The target is a gamma-butyrobetaine hydroxylase-like N-terminal domain-containing protein from Pseudomonadota: MDKSLSPFKTQSWPTEIRYKKKLNTLEIDFDDGVSYSYSAELLRVESPSAEIRGHDGEKKIIGGCINVSIKDIQSVGNYAIRLVFNDGHDTGIFSWSYLRYLGDNRDKIWAKYLNELEKNGQSRDL

The starting design is an 87-residue minibinder: SREEEARRRRDERKAEVLRRDFLAKYPGEPLLHRWFERAYERYRSNFPQLKRAVAPFFFRLTIRKDGEDWTMRLTRLSPAEMRAKLQ

Predicted starting complex, target first:
Amino acid sequence: MDKSLSPFKTQSWPTEIRYKKKLNTLEIDFDDGVSYSYSAELLRVESPSAEIRGHDGEKKIIGGCINVSIKDIQSVGNYAIRLVFNDGHDTGIFSWSYLRYLGDNRDKIWAKYLNELEKNGQSRDL
Amino acid sequence: SREEEARRRRDERKAEVLRRDFLAKYPGEPLLHRWFERAYERYRSNFPQLKRAVAPFFFRLTIRKDGEDWTMRLTRLSPAEMRAKLQ
């Protein structure tokens, strides 16, 4: 695995994290001045959970998440947050470095996700 | 086992990066350096435990709910605040 794509690329620490329910987005300001906005859908489909991994180590592709929202946000030892989604998924623990990785690579990650949905005959809709 | 040794080496590399970043961020703080070095030596082969041991001394996390919105602030503790937690 290329180190530049590793979820353990650390040292960007958030200063503020905001969830805006009406926008259904999580906003994060990092201590180097970079800010990112993440849809709840993106966070749900990229959740770091064993149930998301596929048979060959690739991510399991889940569709039907376009209307998922975040129901609860819990701190984890001051190094991560747990996101509880309204569809019942609550096993995702998002470290600060993983959130930075998602932000840094958002367009590439999202394009790949949409392509995989299409290849599997799946949809963002229920 | 070989799998355990490989995990330990991966964790040690992550711990070294954290140590480097800590030392760079807190120059001239010998009390904090001594404390961090003890945690590092204890947990360098187990990066999740190292993070758990040191994170509460780096940051204060506050979570507030305002209507349907959430705001969390992760405030870096000052060197003085960190020293106070070490008593």
């Amino acid at each position: 695995m290329d180190k530049s794509l590793s979820p353990f690329k650390t040292q960007s620490w958030p200063t503020e994290i905001r969830y805006k329910k009406k926008l259904n987005t999580l906003e994060i300001d990092f201590d180097d001045g970079v800010s990112y906005s993440y849809s709840a859908e993106l966070l749900r489909v990229e959740s770091p959970s064993a149930e998301i991994r596929g048979h060959d180590g690739e991510k399991k592709i889940i569709g039907g998440c376009i209307n998922v929202s975040i129901k609860d946000i819990q701190s984890v030892g001051n190094y991560a947050i747990r996101l509880v989604f309204n569809d019942g998924h609550d096993t995702g623990i998002f470290s600060w470095s993983y959130l930075r990785y998602l932000g840094d690579n958002r367009d590439k990650i999202w394009a790949k996700y949409l392509n995989e949905l299409e290849k599997n005959g799946q949809s963002r809709d229920l | 086992s070989r799998e355990e040794e490989a995990r330990r080496r991966r964790d040690e590399r992550k711990a070294e990066v954290l140590r480097r970043d800590f030392l760079a961020k807190y120059p001239g703080e010998p009390l904090l350096h001594r404390w961090f070095e003890r945690a590092y030596e204890r947990y360098r082969s187990n990066f999740p435990q190292l993070k758990r041991a040191v994170a509460p001394f780096f940051f204060r996390l506050t979570i507030r709910k305002d209507g349907e919105d959430w705001t969390m602030r992760l405030t870096r503790l000052s060197p003085a605040e960190m020293r106070a937690k070490l008593q």

The site centers on the target strand running from T15 to K20, which pairs backbone to backbone with the binder's second strand through binder residues W70, M72 and L74. The binder's first strand lies against target W13, S75 and N78, while its helices reach target F8, Q11 and Y79. Every structure and binding outcome described here is a computational prediction rather than a measurement. Each candidate is made from and compared with the working design, the best so far.

The first candidate changes F to L at position 59 and E to K at position 68, and is predicted to be deleterious. Binder F59, in the first strand, rests on target W13, and loop residue E68 lies against target K21. The variant cannot be placed reliably, but a lost aromatic contact and repulsion between lysines are both plausible costs.

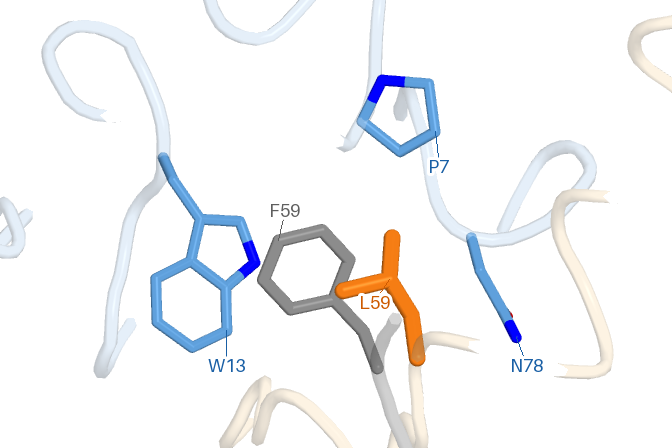
F to L at binder position 59 is shown with target P7, W13 and N78, with the old side chain gray, the new one orange and target residues blue. Dashes in these pictures mark polar contacts in a single prediction; the discussion ignores those that don't recur across predictions.

Changing K to D at position 14, D to E at position 69 and R to H at position 73 is predicted to be neutral. Binder D14 loses the lysine's contact with target F8, and H73 still touches target E16 but without a salt bridge. The pose shifts, and new salt bridges, from binder E69 to target R18 and binder K65 to target D72, may compensate. The changes are not kept.

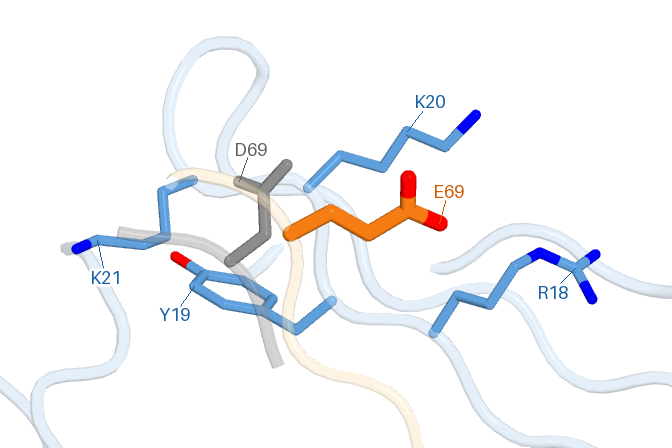
D to E at binder position 69 is shown with target R18, Y19, K20 and K21.

The next candidate combines K to Y at position 51, F to R at position 59 and R to I at position 73, and is predicted to destabilize the complex severely. The original residues meet target Y79, W13 and E16, respectively. No dependable pose emerges, though putting charge at an aromatic contact and a hydrocarbon beside an acid could both contribute.

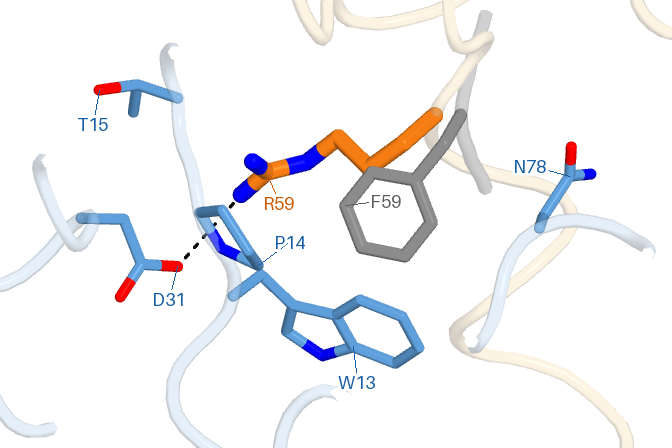
F to R at binder position 59 appears with target W13, P14, T15, D31 and N78.

Together, R to L at position 52 and D to W at position 69 are predicted to be deleterious. Binder R52 has no steady partner in the working design, whereas D69 lies against target K20 and hydrogen-bonds to the K21 backbone. A bulky indole may suit this polar spot poorly, but the variant's placement is too uncertain to tell.

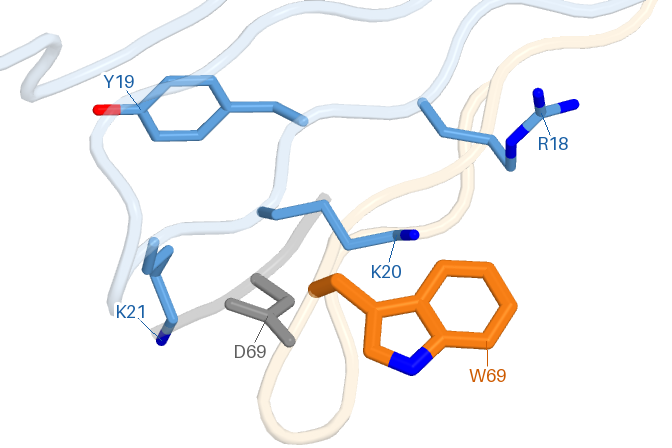
D to W at binder position 69 appears with target R18, Y19, K20 and K21.

A candidate with K to P at position 14 and W to I at position 70 is predicted to stabilize the complex. Binder I70 keeps the backbone hydrogen bond to target Y19 and the packing against D72 and I73, while P14 gives up target F8. Elsewhere, binder R52 reaches target Y79 and binder K65 forms a salt bridge with target D72. Isoleucine's preference for strands may help, although neither change is tested alone. Both enter the working design.

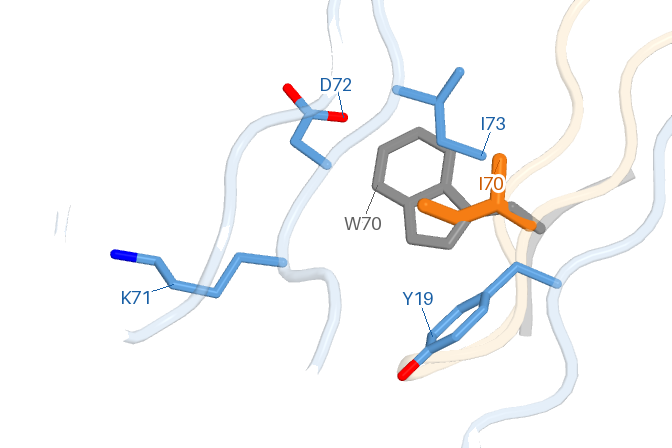
W to I at binder position 70 is drawn with target Y19, K71, D72 and I73.

On its own, P to N at position 56 is predicted to be beneficial. The proline, in the binder's third helix, only grazes target G77 and N78. Asparagine hydrogen-bonds with N78, including its backbone, and rests against Y79, while binder L18 gains contact with target P7. Unlike proline, asparagine can donate hydrogen bonds, which probably suits this target loop. The change is carried forward.

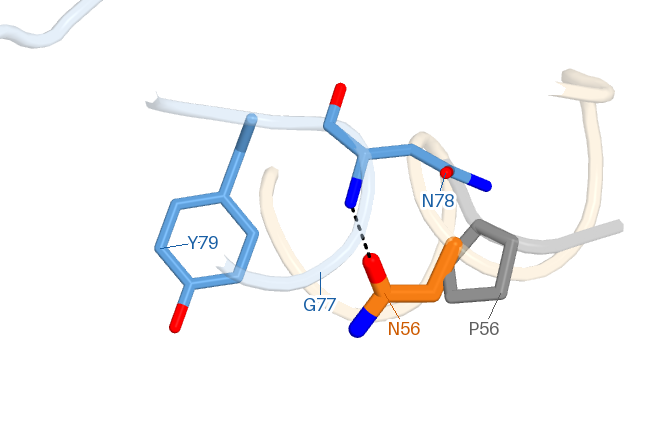
P to N at binder position 56 is drawn with target G77, N78 and Y79.

Combining I to V at position 63, R to P at position 73 and L to D at position 74 is predicted to be strongly deleterious. Binder I63 only brushes target S75, but R73 pairs with target E16 and L74 nestles against target P14 and W96. The variant has no reliable pose. Proline may distort the pairing strand, and aspartate would bring charge into a nonpolar patch.

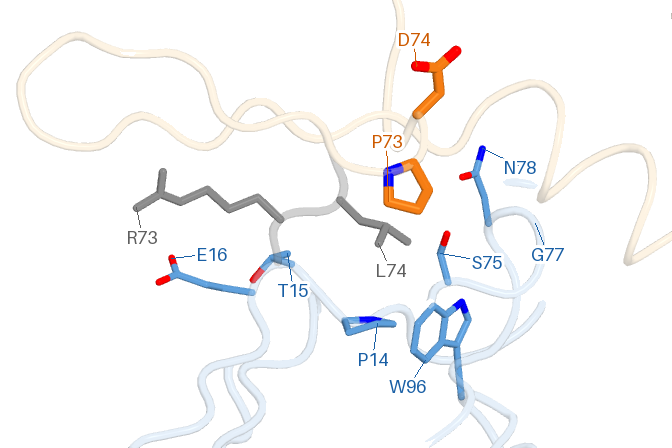
L to D at binder position 74 and R to P at position 73 are overlaid on the earlier pose, with target P14, T15, E16, S75, G77, N78 and W96.

With R to W at position 20 and M to K at position 72, the complex is predicted to be greatly destabilized. Binder R20 makes no lasting contact, while M72 sits among target I73, S75 and I81. Burying a charge between isoleucines is the likelier problem, though the changes come together and yield no trustworthy pose.

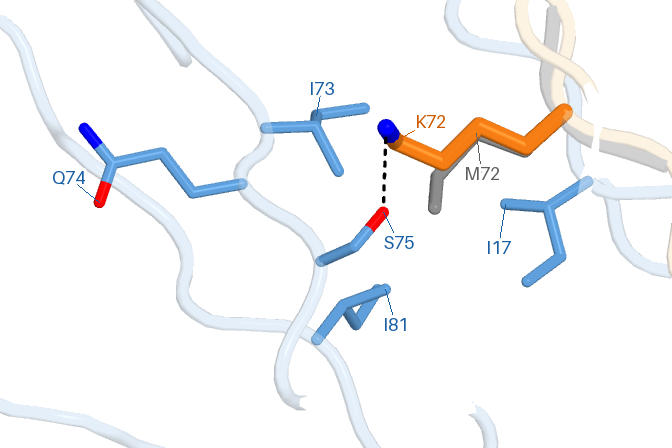
M to K at binder position 72 is shown with target I17, I73, Q74, S75 and I81.

For A to I at position 55 with L to V at position 74, the predicted effect is neutral. Binder V74 preserves the contacts with target P14 and W96 and the backbone pairing with T15, suggesting that a smaller hydrophobic residue can serve. In the third helix, I55 extends beyond target W13 to P7, N78 and Y79. The wider contact brings no net gain, and neither change is kept.

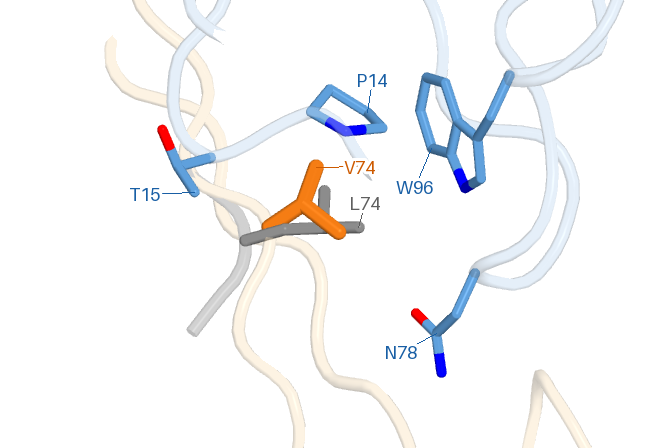
L to V at binder position 74 is shown with target P14, T15, N78 and W96.

Changing I to S at position 70 and T to K at position 71 is predicted to leave stability about the same. Binder S70 retains the backbone bond to target Y19 but loses the packing against D72 and I73, while binder K71 adds a salt bridge to target E16. Loss and gain may cancel, or both may matter little. The working design stands.

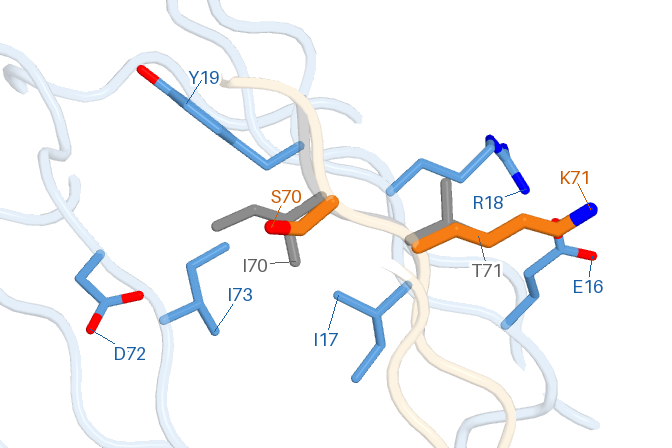
I to S at binder position 70 and T to K at position 71 appear with target E16, I17, R18, Y19, D72 and I73.

Taken alone, R to L at position 73 is predicted to be strongly deleterious. The arginine lies along target E16 and forms a salt bridge with it, and the leucine variant cannot be positioned with confidence. Since the earlier histidine candidate loses that bridge without a net penalty, the need may be for a polar neighbor to E16, although that candidate's other changes could mask a cost.

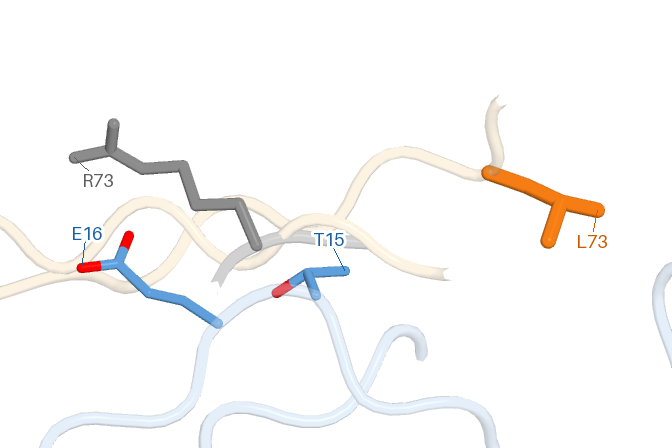
R to L at binder position 73 is overlaid on the earlier pose, with target T15 and E16.

The candidate carrying E to W at position 68 and L to T at position 74 is predicted to destabilize the complex. Binder W68 still touches target K21. T74 hydrogen-bonds to the target P14 backbone but gives up the packing against P14 and W96, and binder L61 leaves target S75. Similarly sized valine preserves that packing, so threonine's polarity is a reasonable suspect, though W68 may share the blame.

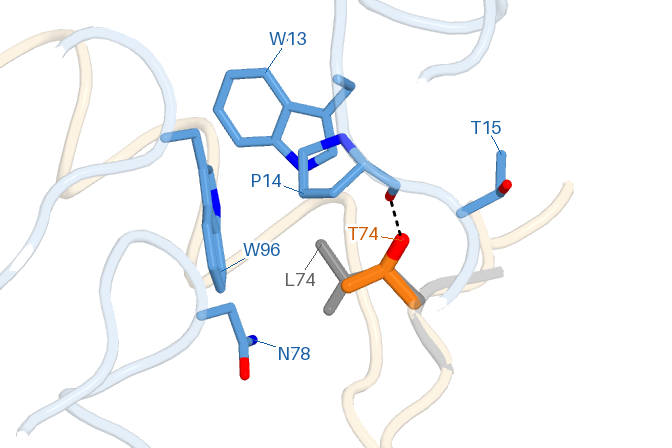
L to T at binder position 74 is drawn with target W13, P14, T15, N78 and W96.

Pairing L to I at position 18 with F to V at position 58 is predicted to be beneficial. In the first helix, I18 touches target F8 as well as P7. Position 58 has no steady target contact before or after, so any effect there is presumably indirect. Binder V54 gains target W13 and the L61 backbone bonds to target N78, while binder N56 and M72 lose target Y79 and S75, respectively. Both changes are adopted, with the credit unresolved.

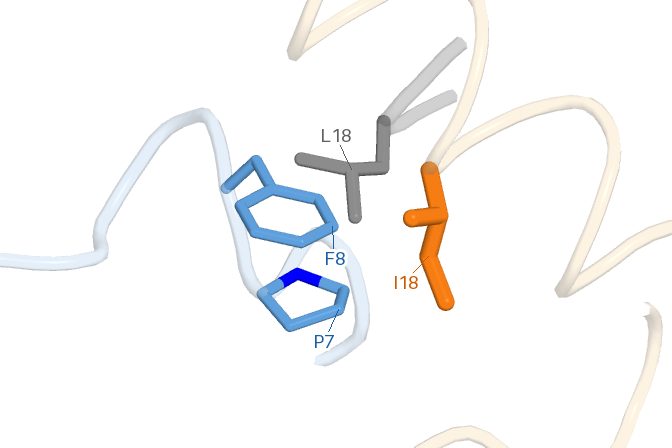
L to I at binder position 18 is shown with target P7 and F8, with the old binder overlaid on the new pose.

By itself, L to A at position 61 is predicted to be deleterious. From the first strand, leucine reaches target S75, N78 and W96, whereas alanine scarcely meets S75 and N78. Nearby contacts also rearrange, with binder M72 trading target I73 for W96. A methyl group appears too small to fill this space.

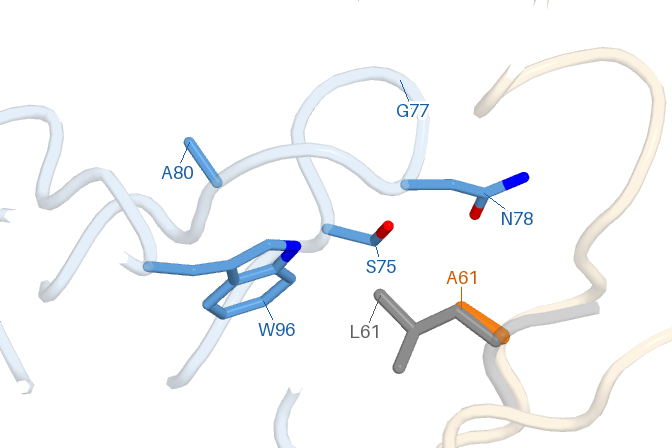
L to A at binder position 61 appears with target S75, G77, N78, A80 and W96.

Changing V to M at position 54 and M to R at position 72 is predicted to destabilize the complex sharply. Binder V54 rests on target F8 and W13, and M72 on target I73 and I81. No reliable pose is available, but the result echoes the lysine candidate and suggests that this patch rejects positive charge. Crowding from the longer residue at 54 could also contribute.

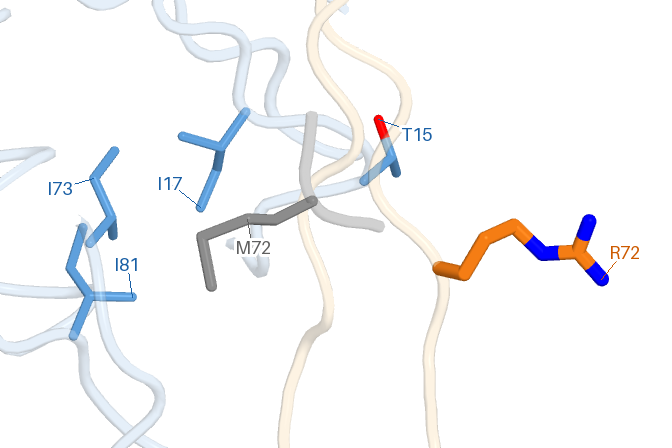
M to R at binder position 72 is overlaid on the earlier pose, with target T15, I17, I73 and I81.

A candidate with K to A at position 25, M to V at position 72 and R to P at position 76 is predicted to stabilize the complex. Binder A25 exchanges a hydrogen bond to the target Q11 backbone for packing against P7. V72 keeps its backbone pairing with target I17 and now leans on that residue instead of I73 and I81. P76 only skims target W13, where the arginine has no steady contact. Binder I63 also reaches target Q74, and E68 forms a salt bridge with target K21. Nonpolar, strand-favoring valine plausibly helps, but no change is isolated, and all are kept.

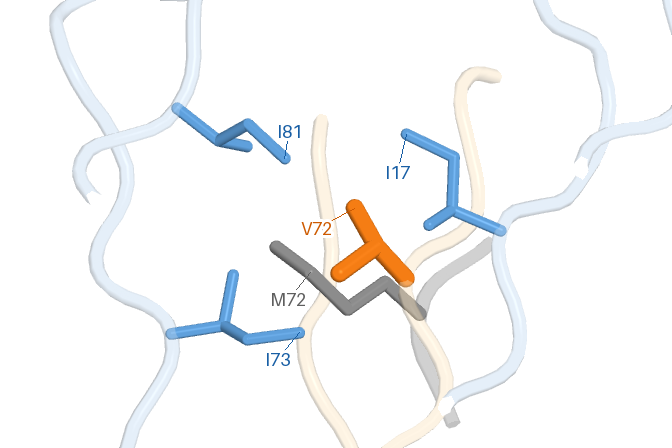
M to V at binder position 72 is drawn with target I17, I73 and I81.

That candidate is the best overall, and is predicted to form a far more stable complex than the starting design: SREEEARRRRDERPAEVIRRDFLAAYPGEPLLHRWFERAYERYRSNFPQLKRAVANFVFRLTIRKDGEDITVRLTPLSPAEMRAKLQ

It carries K to P at position 14, L to I at 18, K to A at 25, P to N at 56, F to V at 58, W to I at 70, M to V at 72 and R to P at 76.

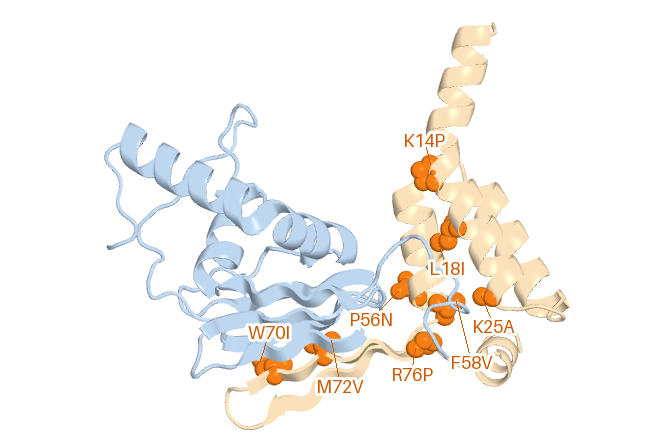
The whole final complex is shown with the target pale blue, the binder pale orange and the side chains that differ from the start as orange spheres.

The predictions favor a binder whose strand pairs with target T15, I17 and Y19 and presents moderately sized nonpolar side chains on one face: isoleucine at binder position 70, valine or methionine at 72, and leucine or valine at 74. Position 70 seems the most forgiving, accepting serine alongside lysine at 71. On the opposite face, they favor arginine at 73 against target E16, with acidic residues at binder positions 68 and 69 near target K20 and K21.

Around that strand, the favored design keeps an aromatic residue at 59 against target W13, leucine at 61 reaching target W96, asparagine at 56 bonding to target N78, and compact nonpolar helix residues against target P7 and F8. The clearest things to avoid, each tested alone, are leucine at 73 and alanine at 61. Candidates with several changes also argue, less directly, against positive charge at 72, polar residues at 74, proline at 73 and replacing binder F59.